A phenylalanine on a helix of arsenate reductase, together with a nearby tyrosine and leucine, forms a hydrophobic patch bordered by polar and charged residues. The binder is a nanobody modelled against this site. All structures and binding changes described here come from computational prediction, and none is measured in the laboratory.

Target sequence: MLEVYLGNNTNTNQDLLTILTTYGVAYRCTKACEVNREIILSLFAKTTDCFELLSPRFLRFKSQYSISLNEMIQLILQKPDQNLRLPLIVCQNHVYPAIGLDEVRTFLPRQVKEELFQASLMKQVTG

Starting nanobody: QVQLVESGGGVVQPGRSLRLSCAASGFIDSIMIIGWYRQAPGKQRELVARIIVFVGKENYADSVKGRFTISRDNSKNTMYLQMNSLKPEDTAVYYCAADEDYGDDDEFDHWGQGTQVTVSS

This is the structural model for those sequences.
Amino acid sequence: MLEVYLGNNTNTNQDLLTILTTYGVAYRCTKACEVNREIILSLFAKTTDCFELLSPRFLRFKSQYSISLNEMIQLILQKPDQNLRLPLIVCQNHVYPAIGLDEVRTFLPRQVKEELFQASLMKQVTG
Amino acid sequence: QVQLVESGGGVVQPGRSLRLSCAASGFIDSIMIIGWYRQAPGKQRELVARIIVFVGKENYADSVKGRFTISRDNSKNTMYLQMNSLKPEDTAVYYCAADEDYGDDDEFDHWGQGTQVTVSS
């Protein structure tokens, strides 16, 4: 079971979830507007460097101020879709931020990945 | 639809004080940062002071630190800049600016029309 945290880009969300659904991967998704303090703390507990989950723009802004962890979480929650590197996936107690369509393939079953690789080789040979 | 209106500018002698006001109206609930910028003739616009709305943290340019104080009255949706110990170098048009994101200084979403501050003997 993957835990998928979605950004606000509808097209990206649809493409990502379509890949997971097409290849039979079980998942549970959370929209950016549903992110709360408890979710942020849970995500931070699953990484050794919580700054890896935060957008470069937010980190650049944060560096200009002396803010506490609680203040940082409060600011993240004002615009979670902009301040977190969404979409992100939690798998086996690890957090994987900024998941694109290429990265989502790492979560497909091994046999599916092998079949997609073989199909890609055939396309290069025939085309 | 955020509107910012500055007031309080004028001509003053060195060493005196002025207080600028910025009244905000419209859909202001999404404003993350609000502050003051200034532009002297022939120079680039520069930060004077700004505040993060939701946590109240302040940031000042080194040239005004200790002399200028930014503040807000949330009940009136008004931001102030108290300018003490004014110097001729502080002469500029002062702009109120607000941003709905954490953008760079030149990328703020909303700007006022500006108010002139002139410090001369």

Residues are numbered sequentially along each chain, not by an antibody scheme. Each trial makes one mutation in the best design so far, called the reference, and is compared with it.

## Trial 1: Y102H

Introducing Y102H in CDR3 is predicted to lower binding. The tyrosine rests against target F58 and F61, whereas the histidine variant cannot be placed reliably. A smaller, more polar ring is probably a poorer partner for these phenylalanines. The starting design remains the reference.

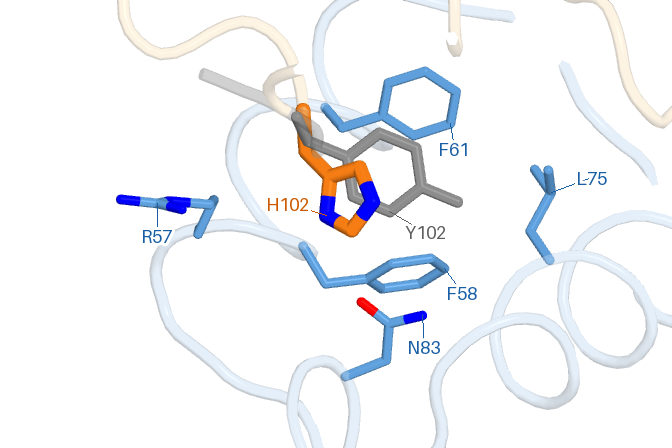
Y102H, with the old side chain in gray, the new one in orange, and target R57, F58, F61, L75 and N83 in blue. Each close-up shows one of several predicted models, with close polar atoms joined by dashes; only those that persist from model to model count as bonds in the text.

## Trial 2: I52K

The binder is altered by I52K in CDR2, and its modelled grip loosens. I52 sits against the patch formed by target F61, Y65 and L75. With lysine, no dependable binding mode emerges, plausibly because burying a charge there is costly. I52 is retained.

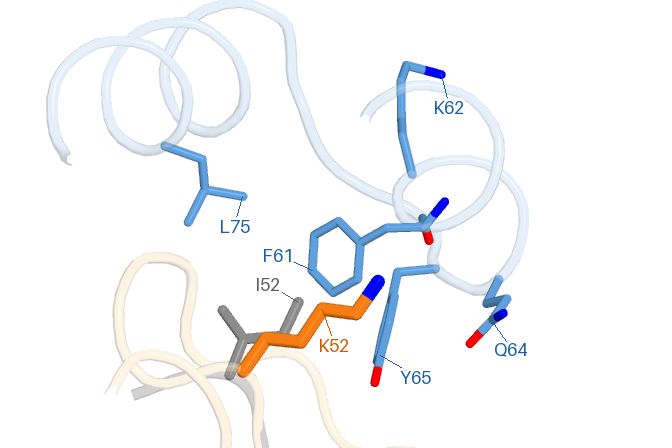
I52K, with the variant laid onto the earlier design's pose beside target F61, K62, Q64, Y65 and L75.

## Trial 3: E107Q

With E107Q in CDR3, the binder is predicted to perform like the reference. Neither glutamate nor glutamine makes lasting contact with the target, which may explain why removing the charge matters little. The mutation is not carried forward.

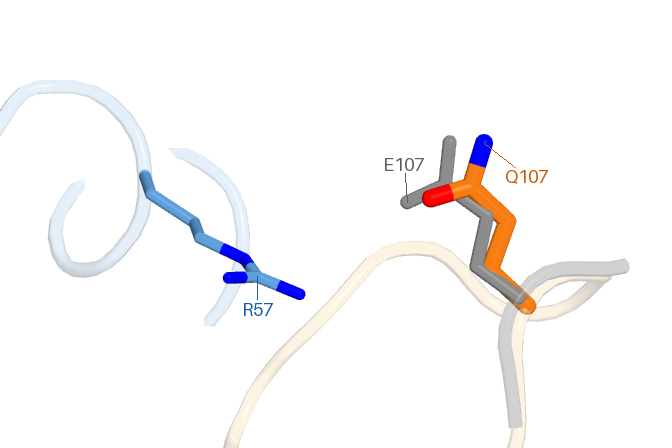
E107Q, shown with target R57.

## Trial 4: V55H

The V55H variant shows reduced predicted binding. In CDR2, V55 lies against E71, Q74 and L75 of a target helix. Histidine leaves the complex poorly defined, suggesting that it is too bulky or too polar for this space. V55 stays.

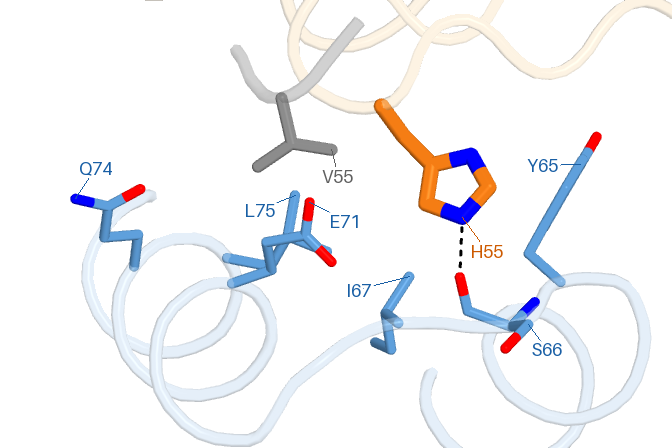
V55H among target Y65, I67, E71, Q74 and L75.

## Trial 5: Y102P

Introducing Y102P is expected to lower binding. Proline removes the aromatic ring that meets target F58 and F61, and the variant has no reliable placement. Lost packing is a likely cause, although proline may also distort the CDR3 backbone. The reference is unchanged.

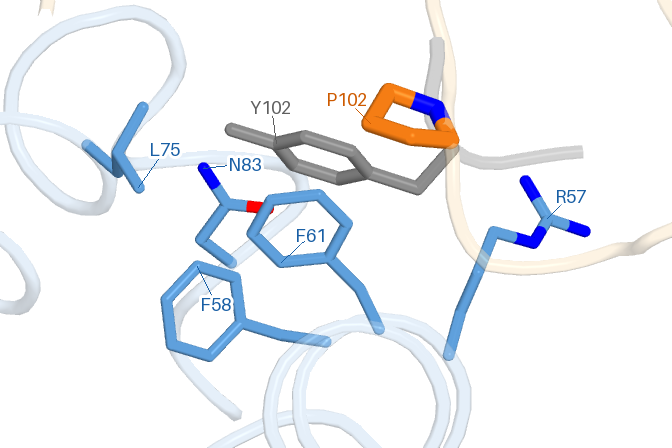
Y102P beside target R57, F58, F61, L75 and N83.

## Trial 6: K57F

Altering CDR2 by K57F loosens the binder's predicted grip. K57 forms a salt bridge with target E71, donates a hydrogen bond to the backbone of target S66 and lies along target I67. Phenylalanine can supply neither polar interaction, which may be why its bound position is uncertain. K57 is kept.

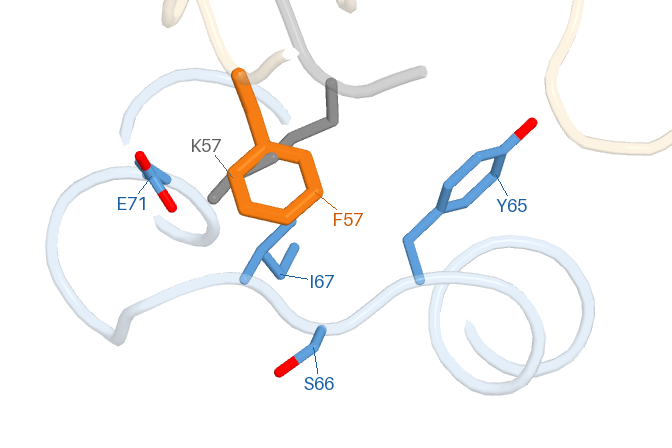
K57F with target Y65, S66, I67 and E71.

## Trial 7: K57H

With K57H, the binder underperforms the reference in the computed comparison. Again, no convincing complex emerges. Histidine can form hydrogen bonds, but it is shorter than lysine and mostly uncharged at neutral pH. Together with K57F, this suggests that the position needs reach and a positive charge to engage target E71. The lysine stays.

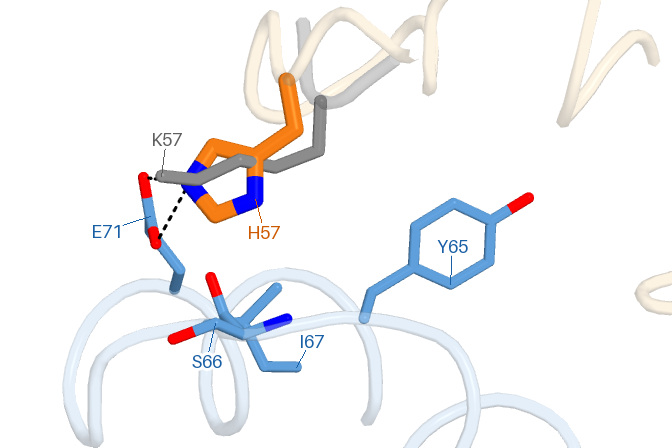
K57H with target Y65, S66, I67 and E71.

## Trial 8: I52W

The I52W variant shows reduced binding in the model. Isoleucine's contacts with target F61, Y65 and L75 give way to an ill-defined interface. Hydrophobic character alone appears insufficient, since the large indole probably crowds the patch. I52 is retained.

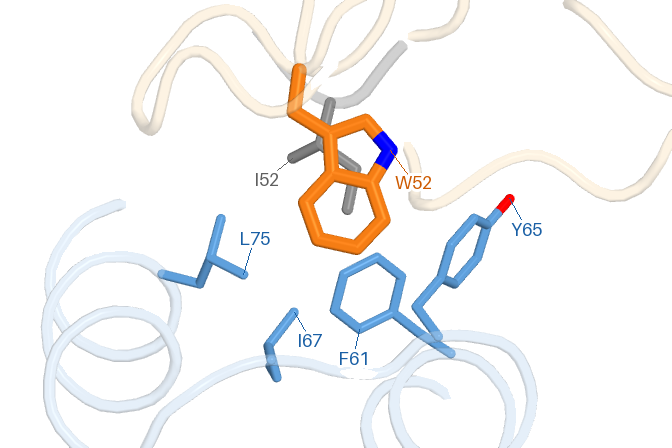
I52W beside target F61, Y65, I67 and L75.

## Trial 9: G103D

Introducing G103D in CDR3 is predicted to lower binding. Glycine only grazes target R57, yet the aspartate variant cannot be positioned with confidence. The contacts do not explain this, although the loop may need glycine's flexibility or tolerate no more acidic residues. G103 is kept.

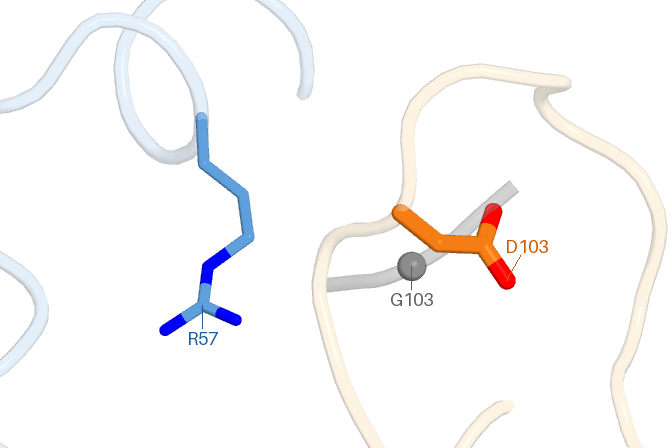
G103D, shown with target R57.

## Trial 10: E58A

The binder is altered by E58A in CDR2, and its modelled grip tightens. Both glutamate and alanine only brush target Y65, so direct contacts do not account for the gain. Removing a charge next to binder K57 and N59 may help indirectly. The E58A variant becomes the reference.

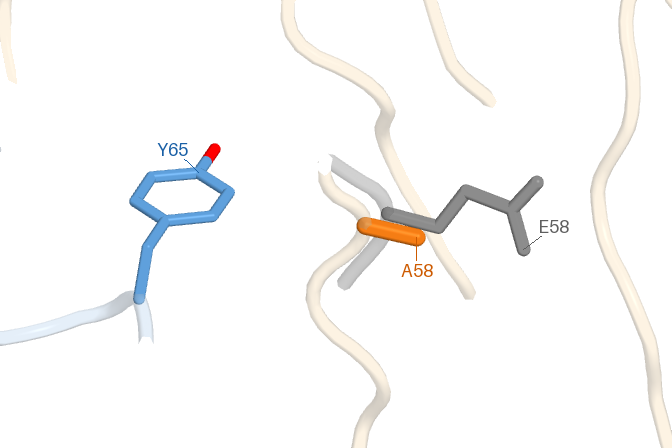
E58A, shown with target Y65.

## Trial 11: F54L

With F54L in CDR2, the binder is predicted to outperform the reference. Phenylalanine leans only on target Q78, whereas leucine reaches target Q74, L75 and Q78. The branched side chain seems to follow the helix surface better than a flat ring does. F54L is carried forward with E58A.

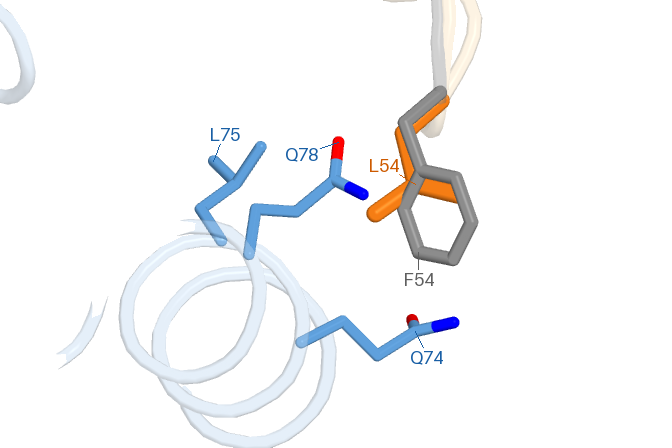
F54L beside target Q74, L75 and Q78.

## Trial 12: Y102F

The Y102F variant shows essentially unchanged predicted binding. In the current reference, Y102 contacts target F61, L75 and Q78 and hydrogen-bonds to Q78. Phenylalanine keeps F61 and L75 and exchanges Q78 for target N83, while binder M32 loses contact with target K79. Taken with the histidine and proline variants, this suggests that the six-membered aromatic ring matters more than the hydroxyl. The reference keeps Y102.

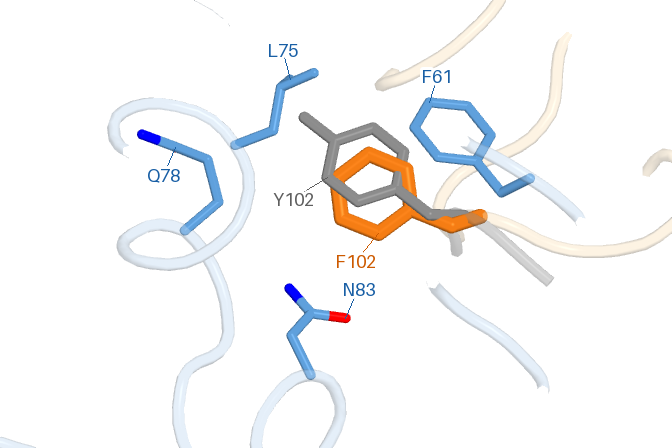
Y102F among target F61, L75, Q78 and N83.

## Trial 13: L54N

Introducing L54N is expected to lower binding. Asparagine trades leucine's packing against target Q74, L75 and Q78 for a hydrogen bond to Q78. Elsewhere, binder R50 loses its hydrogen bond to target Y65, and binder Y102 leaves target L75 while gaining a hydrogen bond to target N83. The new polar contacts apparently do not compensate for a well-fitted nonpolar side chain. L54 stays.

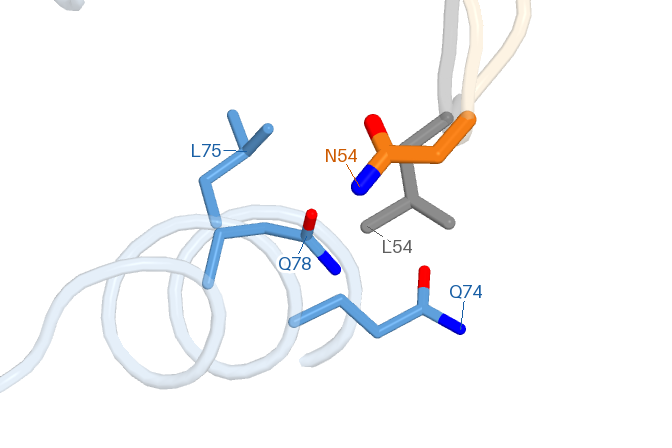
L54N beside target Q74, L75 and Q78.

## Trial 14: I33Y

Altering CDR1 by I33Y greatly loosens the predicted grip. I33 touches target F61, and the tyrosine variant yields no trustworthy arrangement. Because binder I52 and Y102 also gather around F61, there is probably too little room for another ring. I33 is retained.

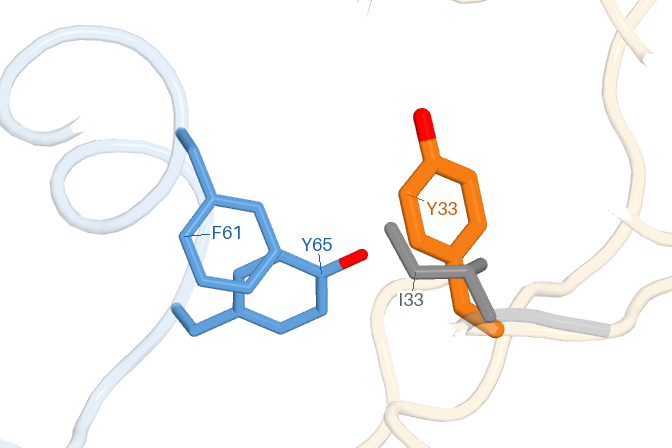
I33Y with target F61 and Y65.

## Trial 15: I52T

With I52T, the binder is computed to underperform the reference. Threonine still meets target F61 and Y65 but no longer reaches target L75, which binder L54 also loses. Binder K57 gains contact with Y65 but gives up its hydrogen bond to the target S66 backbone, and binder Y102 gains one to target N83. The smaller, more polar residue seems to underfill the patch, so isoleucine remains the best fit among those tried and is kept.

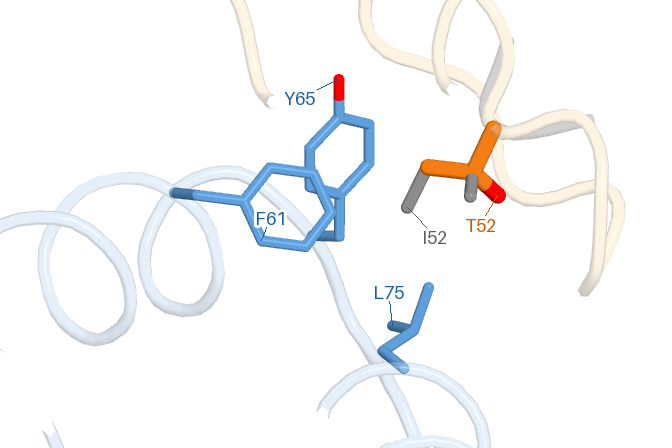
I52T beside target F61, Y65 and L75.

## Trial 16: A58S

The A58S variant shows about the same modelled binding as the reference. Serine, like alanine, makes only marginal contact with target Y65. Their similarity suggests that the earlier gain reflects the removal of glutamate's size or charge more than any specific role for alanine. A58 stays.

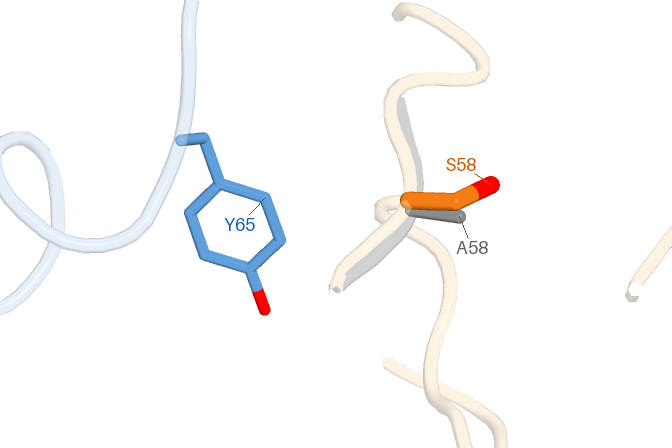
A58S, shown with target Y65.

## Trial 17: E100K

Introducing E100K in CDR3 is predicted to raise binding. Either residue uses its backbone to hydrogen-bond to target K79, so the contact changes lie elsewhere. Binder D104 gains a salt bridge with target R57, and binder Y102 gains a hydrogen bond to target N83 while leaving target L75. Binder K57 loses its bond to the target S66 backbone. Reversing a charge in this very acidic loop may ease internal repulsion and let it settle differently. E100K joins the reference.

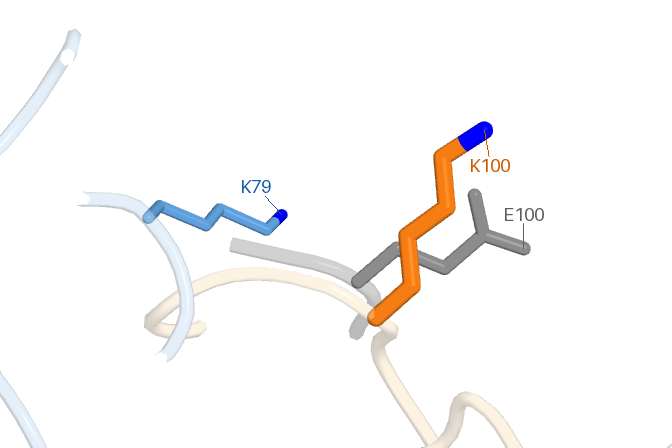
E100K, shown with target K79.

## Trial 18: D101L

The binder is altered by D101L in CDR3, and its modelled grip loosens sharply. In the reference, D101 forms a salt bridge with target K79, whereas the leucine variant has no well-defined bound position. Losing the ion pair and placing a nonpolar group in charged surroundings are both plausible causes. D101 is retained.

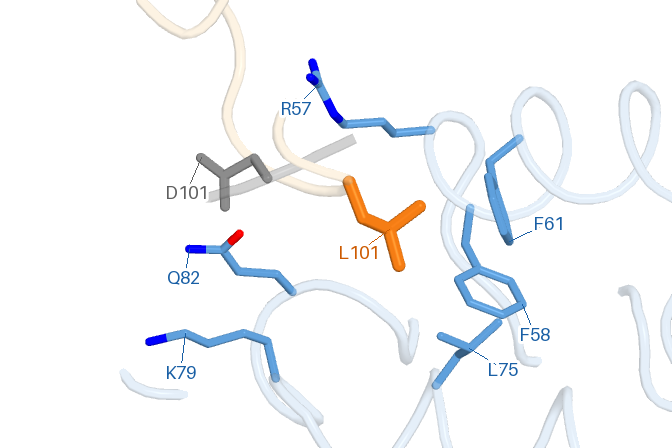
D101L among target R57, F58, F61, L75, K79 and Q82.

## Final design

The best design overall carries E58A, F54L and E100K. It is predicted to bind far better than the starting nanobody, and its interface is modelled with moderate confidence.

Final nanobody: QVQLVESGGGVVQPGRSLRLSCAASGFIDSIMIIGWYRQAPGKQRELVARIIVLVGKANYADSVKGRFTISRDNSKNTMYLQMNSLKPEDTAVYYCAADKDYGDDDEFDHWGQGTQVTVSS

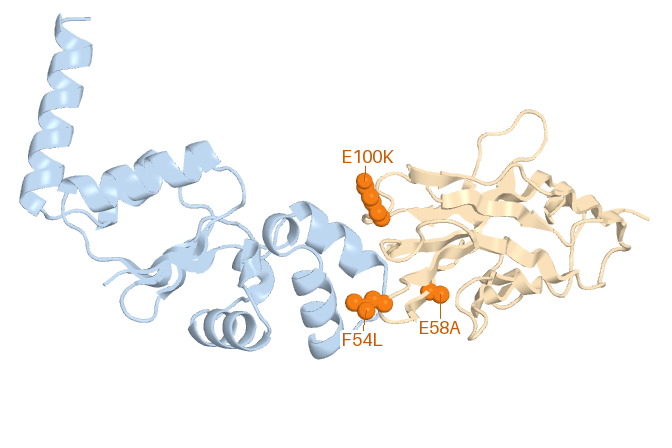
The whole final complex, with the target in pale blue, the binder in pale orange and the side chains changed by F54L, E58A and E100K as orange spheres.

## What the target wants from a binder

The predictions favor closely fitted nonpolar side chains over target F61, Y65 and L75 and the adjoining helix surface. Binder I33, I52, L54 and V55 supply these, and each branched aliphatic residue fares better than the ring-bearing, polar or charged alternatives tried at its position. Binder position 102 instead favors an aromatic ring against target F61, with tyrosine and phenylalanine about equal.

Around this core, the models favor complementary charges: binder K57 with target E71, binder D101 with target K79, and binder D104 with target R57. Binder R50 and N59 add hydrogen bonds around target Q64 and Y65, although they, like D104, are untested by mutation. Away from close side-chain contact, the predictions prefer a small neutral residue at binder position 58, lysine over glutamate at 100, and glycine over aspartate at 103.

The changes most strongly disfavored are a bulky ring at binder position 33 and a nonpolar replacement for D101. The predictions also argue against charging, enlarging or shrinking I52, placing polar residues at 54 or 55, replacing K57 with an uncharged ring, and putting histidine or proline at 102.